Our target is a nucleotidyltransferase domain protein from an unclassified Synechococcus. Its site spans helices, strands and loops, and mixes acidic side chains with exposed hydrophobic ones.

Here is the target sequence: MEPSLERPDQIYLFGSRARGDWDGLSDTDLLVVAANKHLAETWADQVLDSGLAEDVIGLDREAWAQLPKSTSVVWRNAAKVAIPLLAERP

And here is the nanobody we start from: QVQLQESGGGLVQPGGSLRLSCAASGRDFELRSMGWFRQAPGKGREFVASIDSLDDSTDYTDSVKGRFTISRDNAKNTMYLQMNNLKPEDTATYYCARVSPSRNSDGSPRPYHWGQGTQVTVSS

Modelled complex:
């Protein structure tokens, strides 16, 4: 029996589209959060290959949780404005 | 939309040094993992070095370890490749690229947005 791919925790919109400063020429950028680095990378590649986004970042759950504490203003702001795209489960 | 422009290539003697630059246009440079690749005449492009967007961790192909250093300056939207102790086998067109988080089947980083390339020639 083939193993099924565990779903990601979330896929976020980020970059200019999340900030609200985009136009019709702006890239669509996505950020995938998953349980571990390998799973996040696998999902990021699938999203990139599907043509849903021009750029995709994959983060594991721990790396995502640490972004609000990053010394980088750019990373903290990206986390702040990111917009979740997957419906949460009750 | 990203645009990548390499510079700093040239002719150098064996044992010499060069520093390549990759200037990126567009926004959110700091959020993108980047890498250097090279293509020798008659060969495919091969991975040289990469730098991770989150923690700046680096990776290098074995033949350049200890001689090449990848870095970036996020304020200038620029990635660099410092190449020391250059050898004739380092002769190639060098490309910068964005790299995805995953790897190709041979373990190398997966590039998806390329620069134009800059020529490095190491010859006596």
């Amino acid at each position: 029996m083939e193993p099924s791919l565990e779903r990601p925790d979330q896929i976020y919109l980020f970059g200019s589209r999340a900030r609200g400063d985009w136009d019709g020429l702006s890239d669509t950028d996505l950020l995938v959060v998953a349980a571990n680095k390998h799973l996040a990378e696998t999902w990021a590649d699938q999203v990139l290959d599907s043509g849903l986004a021009e750029d995709v970042i994959g983060l594991d759950r721990e790396a995502w949780a640490q972004l609000p504490k990053s010394t980088s203003v750019v990373w903290r702001n990206a986390a702040k404005v990111a917009i979740p795209l997957l419906a949460e489960r009750p | 939309q990203v645009q990548l422009q390499e510079s700093g290539g040239g002719l150098v003697q064996p044992g010499g040094s060069l520093r390549l630059s990759c200037a990126a246009s567009g926004r959110d440079f700091e959020l993108r993992s980047m890498g250097w690749f090279r293509q020798a005449p008659g060969k495919g492009r091969e991975f040289v070095a990469s730098i991770d967007s989150l923690d700046d961790s680096t990776d290098y192909t074995d033949s350049v370890k200890g001689r090449f250093t990848i870095s970036r300056d996020n304020a200038k939207n620029t990635m660099y490749l410092q190449m020391n102790n250059l050898k004739p086998e380092d002769t190639a067109t060098y490309y910068c690229a964005r790299v995805s988080p995953s790897r190709n089947s041979d373990g190398s980083p997966r590039p998806y947005h390329w620069g134009q390339g800059t020529q490095v020639t190491v010859s006596s």

Every structure and outcome here is computed, with no experiment behind it. Numbering runs sequentially along each chain and follows no antibody scheme. Each candidate makes replacements in the best binder so far, which we call the parent, and is compared with it.

We begin with p.Arg27Lys, p.Leu31Ile, p.Leu54Phe and p.Arg98Leu. This form of the binder is predicted to grip the target less tightly. In the parent, Arg27 in CDR1 and Arg98 in CDR3 form salt bridges with the target's Asp21 and Asp55, respectively, while Leu31 in CDR1 and Leu54 in CDR2 rest against its Trp75. The candidate cannot be placed reliably, so we cannot assign blame, and we keep the parent.

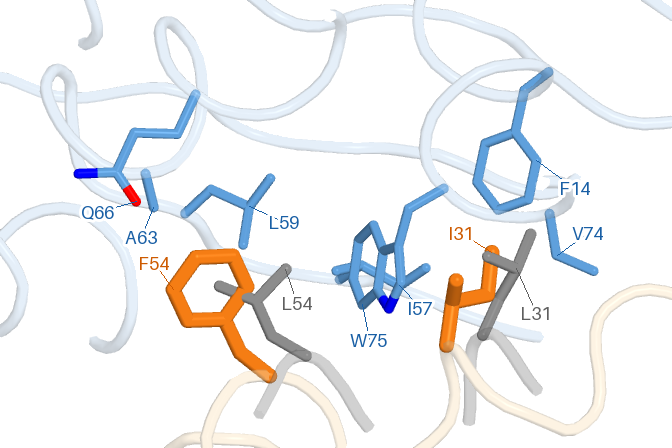
Here are p.Leu31Ile and p.Leu54Phe, with old side chains gray, new ones orange, and target residues, including Phe14, Ile57 and Trp75, blue. These views use one predicted model apiece and draw its polar contacts as dashes; the text counts only contacts that most of the models share.

Next comes p.Ser108Thr, a change that seems to do essentially nothing for predicted binding. Neither serine nor threonine at this CDR3 position keeps in touch with the target, so the extra methyl group presumably has little to act on. The parent stays.

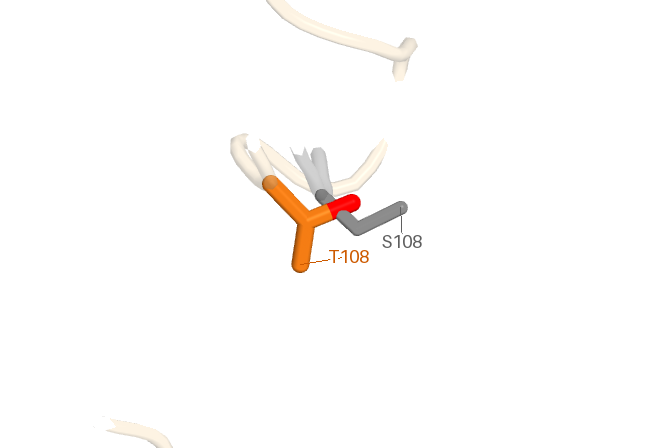
This is p.Ser108Thr, with no target residue near enough to draw.

Now take p.Asp28Ile, p.Arg32Ile, p.Ser53Tyr and p.Ser102Val. The computed outcome for engagement of the target is a loss. In the parent's CDR1, Asp28 pairs with target Arg19, and Arg32 with target Asp29 and Asp55. The serines hydrogen-bond to target Trp75 and Asp45. Greasier side chains could leave charged partners unsatisfied, but we have no trustworthy structure to check, and we set this candidate aside.

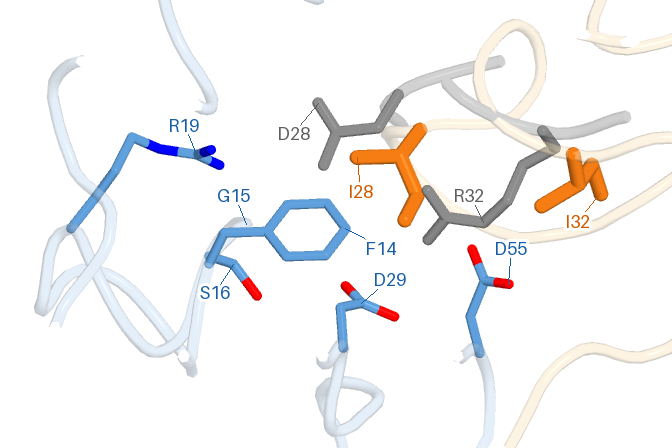
We see p.Asp28Ile and p.Arg32Ile beside target Phe14, Arg19, Asp29 and Asp55.

With p.Ser53Lys, p.Ser100Arg, p.Arg110Tyr and p.His113Ser, the binder is expected to hold the target less tightly. The parent's CDR3 meets an acidic target helix, with Ser100 bonding to Asp45 and Arg110 pairing with Asp45 and Asp49. Binder His113 only grazes target Glu54. Tyrosine cannot supply the charge of Arg110, which may matter, though the candidate's placement is uncertain. Nothing carries forward.

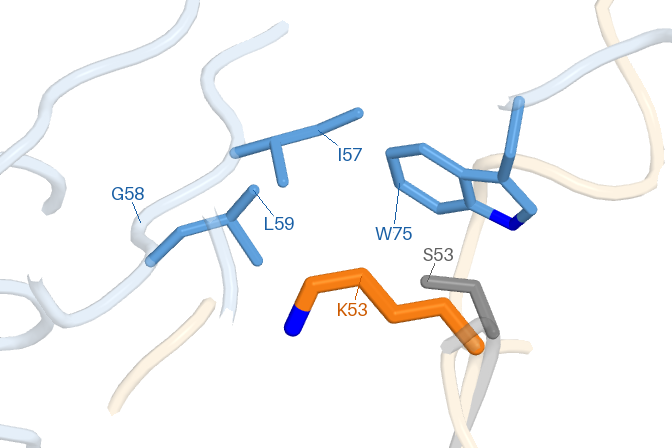
Here p.Ser53Lys appears with target Ile57, Gly58, Leu59 and Trp75.

What about p.Arg32Tyr with p.Asn104Arg? This change seems to help predicted binding. Tyr32 gives up the arginine's salt bridges, but stays against target Phe14 and Asp55, reaches Ile57 and hydrogen-bonds to Asp29. A ring tipped with a hydroxyl plausibly suits this border between oily and acidic surfaces. Binder position 104, in CDR3, makes no lasting contact before or after, yet we cannot exclude a contribution from its charge. Both replacements enter the parent.

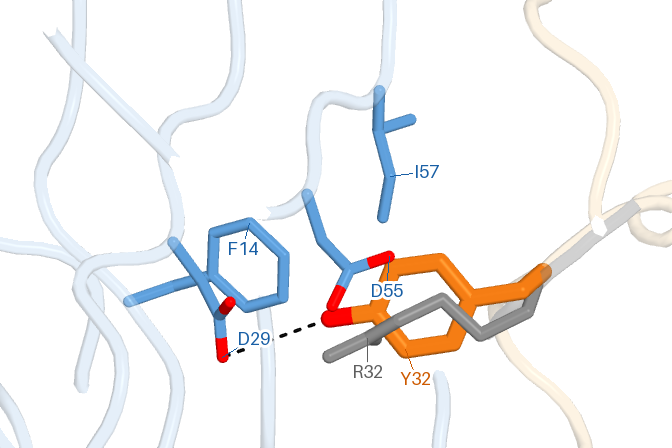
This view shows p.Arg32Tyr among target Phe14, Asp29, Asp55 and Ile57.

For p.Ser102Ala with p.Arg110Gly, the predicted outcome is a large loss of engagement. The parent's Ser102 hydrogen-bonds to target Asp45, and its Arg110 pairs with Asp45 and Asp49 while leaning on Leu48. Removing both the hydroxyl and the charged side chain probably loosens CDR3 from that helix. No dependable pose emerges, and the parent stands.

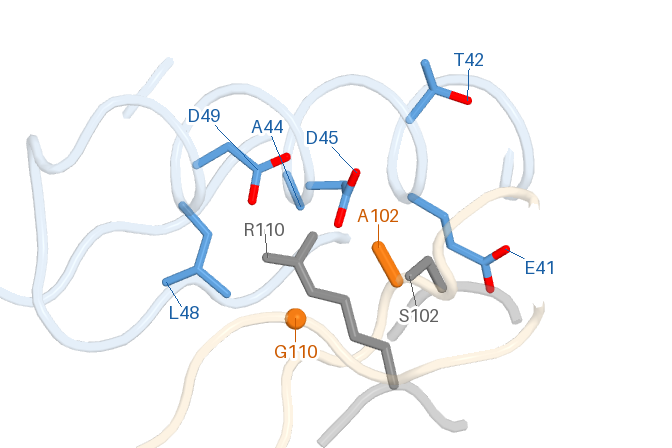
Here are p.Ser102Ala and p.Arg110Gly beside target Glu41, Asp45, Leu48 and Asp49.

The form carrying p.Arg27Ser, p.Leu31Glu, p.Ser102Pro and p.Arg110Gly is predicted to grip far less tightly. It strips the same CDR3 groups and removes the partner of target Asp21. It also puts a charge where binder Leu31 nestles among target Phe14, Ile57, Val74, Trp75 and Ala78. Any of these could contribute, and the binding geometry is unresolved. We discard it.

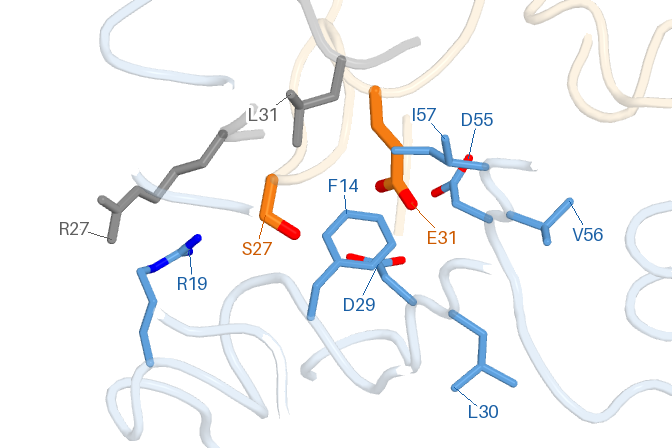
With the variant laid onto the parent's pose, p.Leu31Glu and p.Arg27Ser appear near target Phe14, Arg19, Asp29 and Asp55.

Now consider p.Pro101Trp alone. In the prediction, this change seems to hurt. The CDR3 proline sits against target Glu41 and Ala44. Tryptophan keeps Glu41, leaves Ala44 and extends along the target strand at Ile57, Gly58 and Leu59, while binder Arg110 loses its packing against target Asp45. The contacts do not clearly explain the loss, and the parent keeps proline.

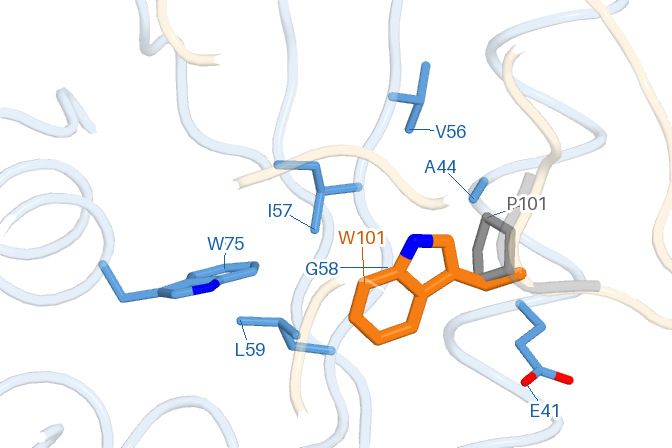
We see p.Pro101Trp with target Glu41, Ala44, Ile57, Gly58 and Leu59.

The next candidate combines p.Ser53Gln, p.Pro101Trp and p.Ser108Thr, and the computed outcome for engagement is an improvement. The binder shifts. Gln53 preserves the serine's backbone hydrogen bond with target Trp75, lies against Ile57 and Trp75, and bonds to Asp55. Trp101 now covers target Glu41, Ala44 and Val56 through Gly58, with a backbone hydrogen bond to Asp55. Binder Thr108 makes no stable contact.

Since tryptophan alone hurts and threonine alone is neutral in an earlier parent, we might infer that glutamine supports a pose that accommodates the large ring, though nothing isolates it. All three replacements carry forward.

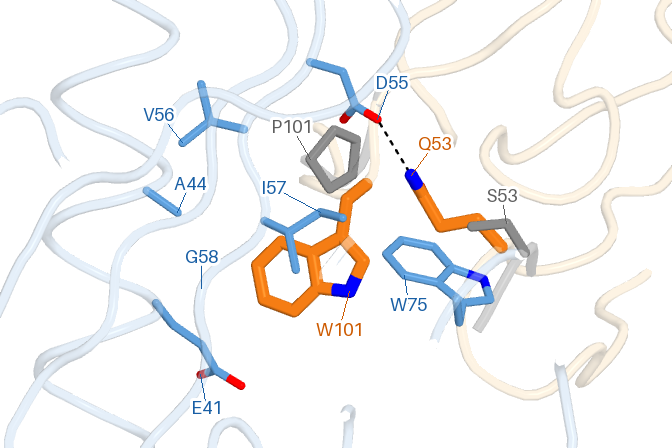
With the old binder laid onto the new pose, p.Pro101Trp and p.Ser53Gln appear among target Glu41, Asp55, Ile57 and Trp75.

The p.Tyr112Phe form is predicted to grip the target more tightly. In CDR3, Tyr112 touches target Asp27, Glu54 and Asp55, whereas phenylalanine touches only Glu54. Elsewhere, target Asp29 gains a salt bridge from binder Arg98 and loses its hydrogen bond with binder Tyr32, and binder Leu31 regains target Phe14. Removing the hydroxyl may let neighbors settle better around the acidic cluster. This becomes the parent.

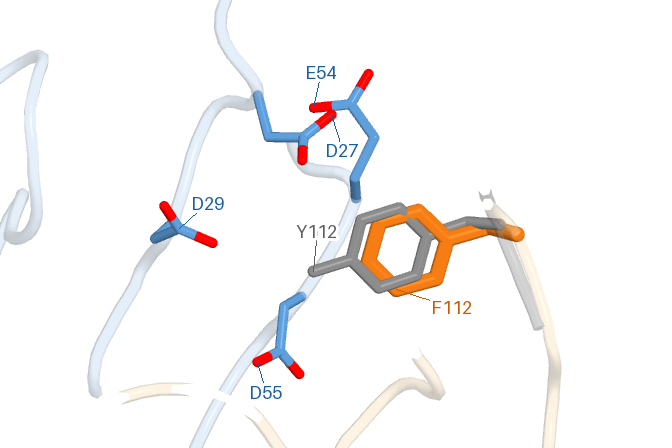
Here p.Tyr112Phe sits beside target Asp27, Asp29, Glu54 and Asp55.

On its own, p.Leu31Ile seems to hurt modelled binding. Leucine reaches target Phe14, Val74, Trp75 and Ala78. Isoleucine retains only Phe14 and Trp75, and binder Glu30 loses its backbone hydrogen bond with that tryptophan. Branching closer to the backbone apparently covers this patch less well, so leucine stays.

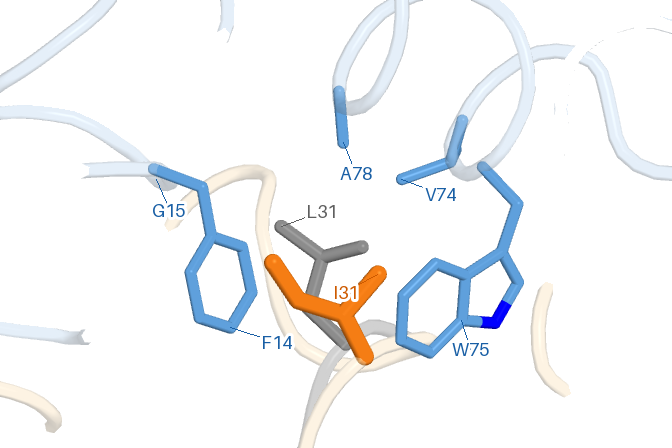
This is p.Leu31Ile among target Phe14, Val74, Trp75 and Ala78.

For p.Arg98Leu, the predicted outcome is a large loss of engagement. The parent's Arg98 forms salt bridges with target Asp27, Asp29 and Asp55. Leucine offers those carboxylates neither charge nor hydrogen bonds, and the candidate finds no convincing placement. Because this replacement comes alone, we can infer that arginine anchors this parent, and we retain it.

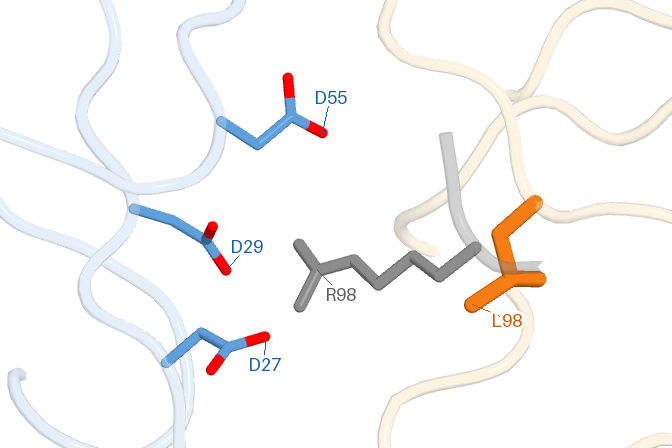
We see p.Arg98Leu with target Asp27, Asp29 and Asp55.

With p.Arg27Phe, p.Leu54Ile and p.Arg98Gln, the binder is expected to grip far less tightly. The positive charges facing target Asp21 and the acidic cluster disappear, and the leucine lying on target Ile57, Leu59 and Trp75 changes shape. Losing Arg98 could be enough, but without a reliable structure or separate replacements we cannot tell. The parent is unchanged.

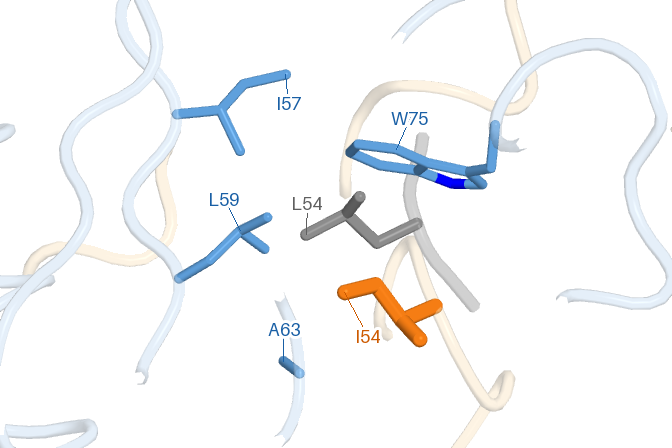
Here p.Leu54Ile appears beside target Ile57, Leu59, Ala63 and Trp75.

Now take p.Gln53Ser, p.Trp101Glu and p.Phe112Tyr. Together they seem to hurt predicted binding badly. The pose moves, Ser53 keeps only the backbone bond with target Trp75, and Glu101 touches only target Glu41, a like charge. Tyr112 bonds to target Asp55, but binder Arg98 loses target Asp27. Reduced coverage of the target strand is a plausible contributor, and we keep none of these replacements.

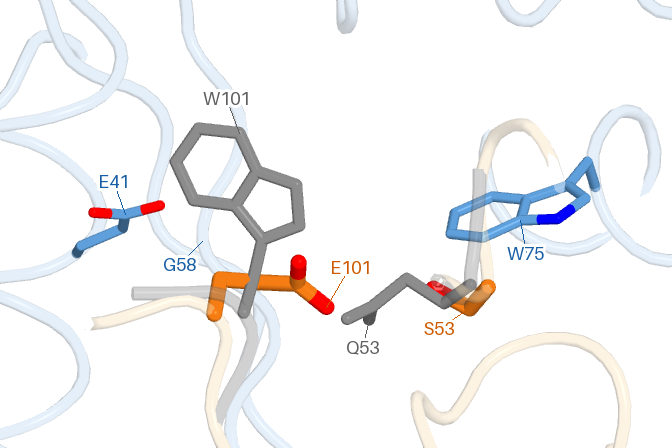
With the old binder laid onto the new pose, p.Trp101Glu and p.Gln53Ser appear near target Glu41, Gly58 and Trp75.

For p.Glu30Asp, p.Leu31Ile and p.Arg98Ile, the computed outcome is a steep loss of engagement. The parent's Glu30 bonds to target Ser72 and rests on Val74, which a shorter aspartate may struggle to do. We have no credible pose, but we have already seen the separate costs of Ile31 and of removing Arg98. We stay with the parent.

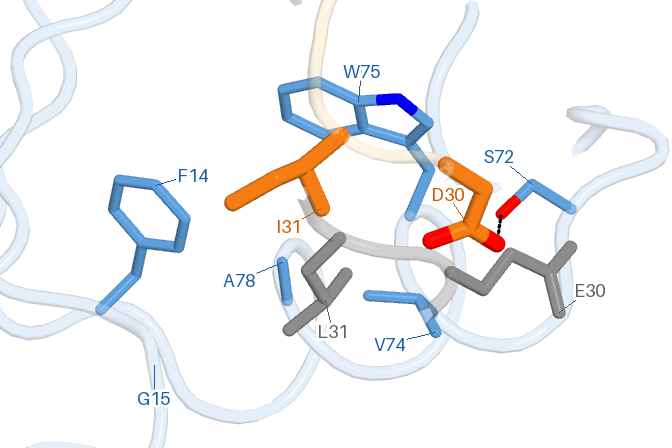
Here are p.Leu31Ile and p.Glu30Asp beside target Phe14, Ser72, Val74 and Trp75.

The p.Ser102Gly form is predicted to hold the target less tightly. Serine's hydrogen bond to target Asp45 gives way to a bond between the glycine backbone and that of target Val56. That exchange, perhaps along with a floppier CDR3, appears unfavorable, so we leave glycine behind.

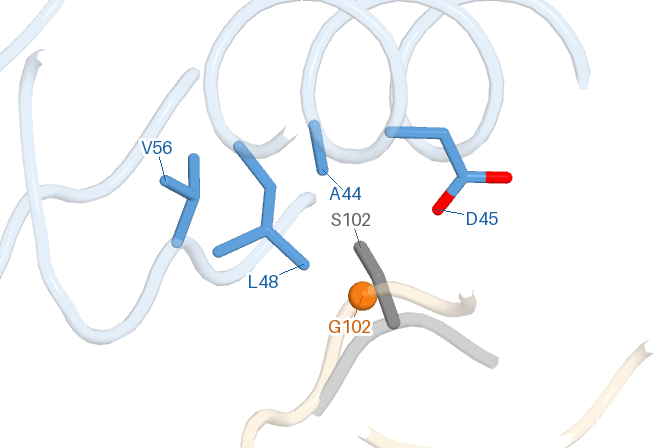
This view shows p.Ser102Gly with target Ala44, Asp45, Leu48 and Val56.

The p.Trp101His change seems to hurt greatly in the prediction. Histidine preserves the backbone bond with target Asp55 and the contact with Ile57, but lets go of Glu41, Ala44, Val56 and Gly58. In this pose, the smaller ring probably cannot span helix and strand as tryptophan does. Tryptophan stays.

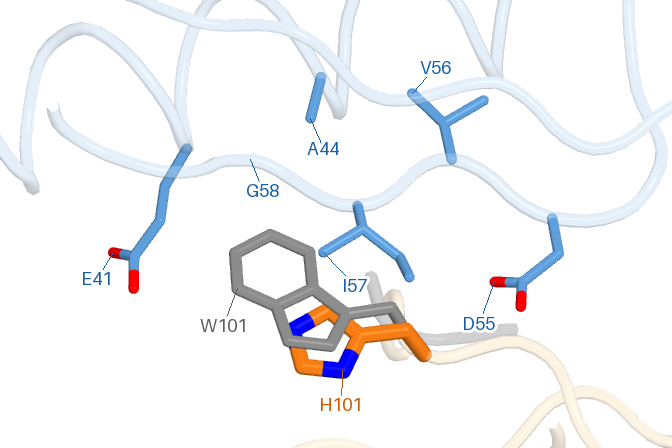
We see p.Trp101His among target Glu41, Ala44 and Asp55 through Gly58.

Next we combine p.Leu31Ile, p.Met34His, p.Ser102Arg and p.Pro109Tyr. The predicted outcome for engagement is an improvement. Where serine hydrogen-bonds to target Asp45, Arg102 forms salt bridges with Glu41 and Asp45. Ile31 again touches only target Phe14 and Trp75, and binder positions 34 in CDR1 and 109 in CDR3 have no persistent contact before or after. Binder Tyr32 regains its bond to target Asp29, while backbone bonds with target Trp75 are lost. Charge pairing along the helix may outweigh the cost of isoleucine, but no replacement can take sole credit. All four carry forward.

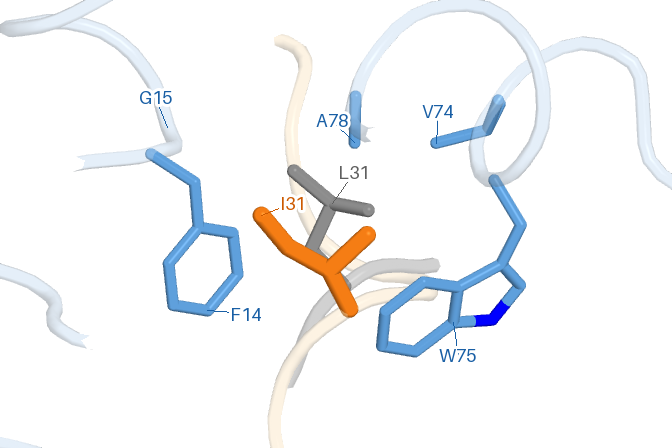
Here p.Leu31Ile appears with target Phe14, Gly15, Val74, Trp75 and Ala78.

The form with p.Glu30His, p.Ile31Leu, p.Gln53Phe and p.Arg102Ser is predicted to grip far less tightly. It restores leucine beside target Phe14, but removes the side chains that hydrogen-bond to target Ser72 and Asp55 and pair with Glu41 and Asp45. Those polar losses may be responsible, although we cannot place the candidate with any assurance. The parent stands.

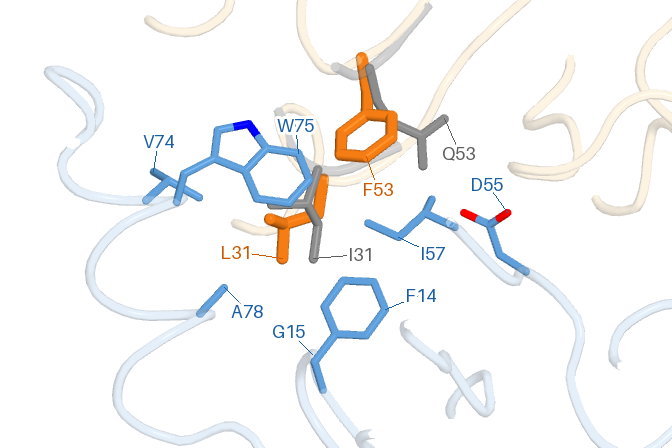
With the variant laid onto the parent's pose, p.Ile31Leu and p.Gln53Phe appear near target Phe14, Asp55, Ile57 and Trp75.

Our best design therefore carries p.Leu31Ile, p.Arg32Tyr, p.Met34His, p.Ser53Gln, p.Pro101Trp, p.Ser102Arg, p.Asn104Arg, p.Ser108Thr, p.Pro109Tyr and p.Tyr112Phe. Its interface is confidently modelled, and its predicted binding is far better than that of the starting nanobody.

Here is its sequence: QVQLQESGGGLVQPGGSLRLSCAASGRDFEIYSHGWFRQAPGKGREFVASIDQLDDSTDYTDSVKGRFTISRDNAKNTMYLQMNNLKPEDTATYYCARVSWRRRSDGTYRPFHWGQGTQVTVSS

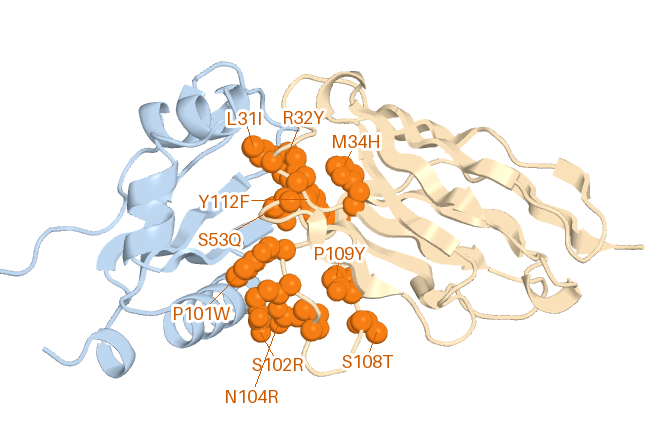
The whole complex shows the target in pale blue and the binder in pale orange, with side chains that differ from the start as orange spheres.

So what does this target want? Along its acidic helix, the predictions favor positive charge from CDR3. In the finished model, binder Arg102 pairs with target Glu41 and Asp45. Binder Arg104, initially out of contact, now pairs with target Asp45 and Asp49, while binder Arg110 simply rests on target Leu48. The predictions also favor keeping binder Arg98, since every candidate lacking it fares worse, although it shows no steady contact in the finished model.

Between helix and strand, they favor tryptophan at binder position 101, in the company of a glutamine at 53 that can both pack and hydrogen-bond. Around target Phe14 and Trp75, they favor aliphatic side chains at binder positions 31 and 54, with leucine ahead of isoleucine at 31 when compared alone. Beside the acidic cluster they favor phenylalanine over tyrosine at binder position 112, and the best design offers hydrogen bonds from its Tyr32 and Glu30 to target Asp29 and Ser72.

They disfavor shrinking the tryptophan once it is seated, cutting position 102 down to glycine, and combinations that strip away the partners of the target's carboxylates. Above all, the predictions favor a binder that meets those acids with arginines and hydrogen-bond donors while covering the neighboring hydrophobic surface with side chains shaped to fit.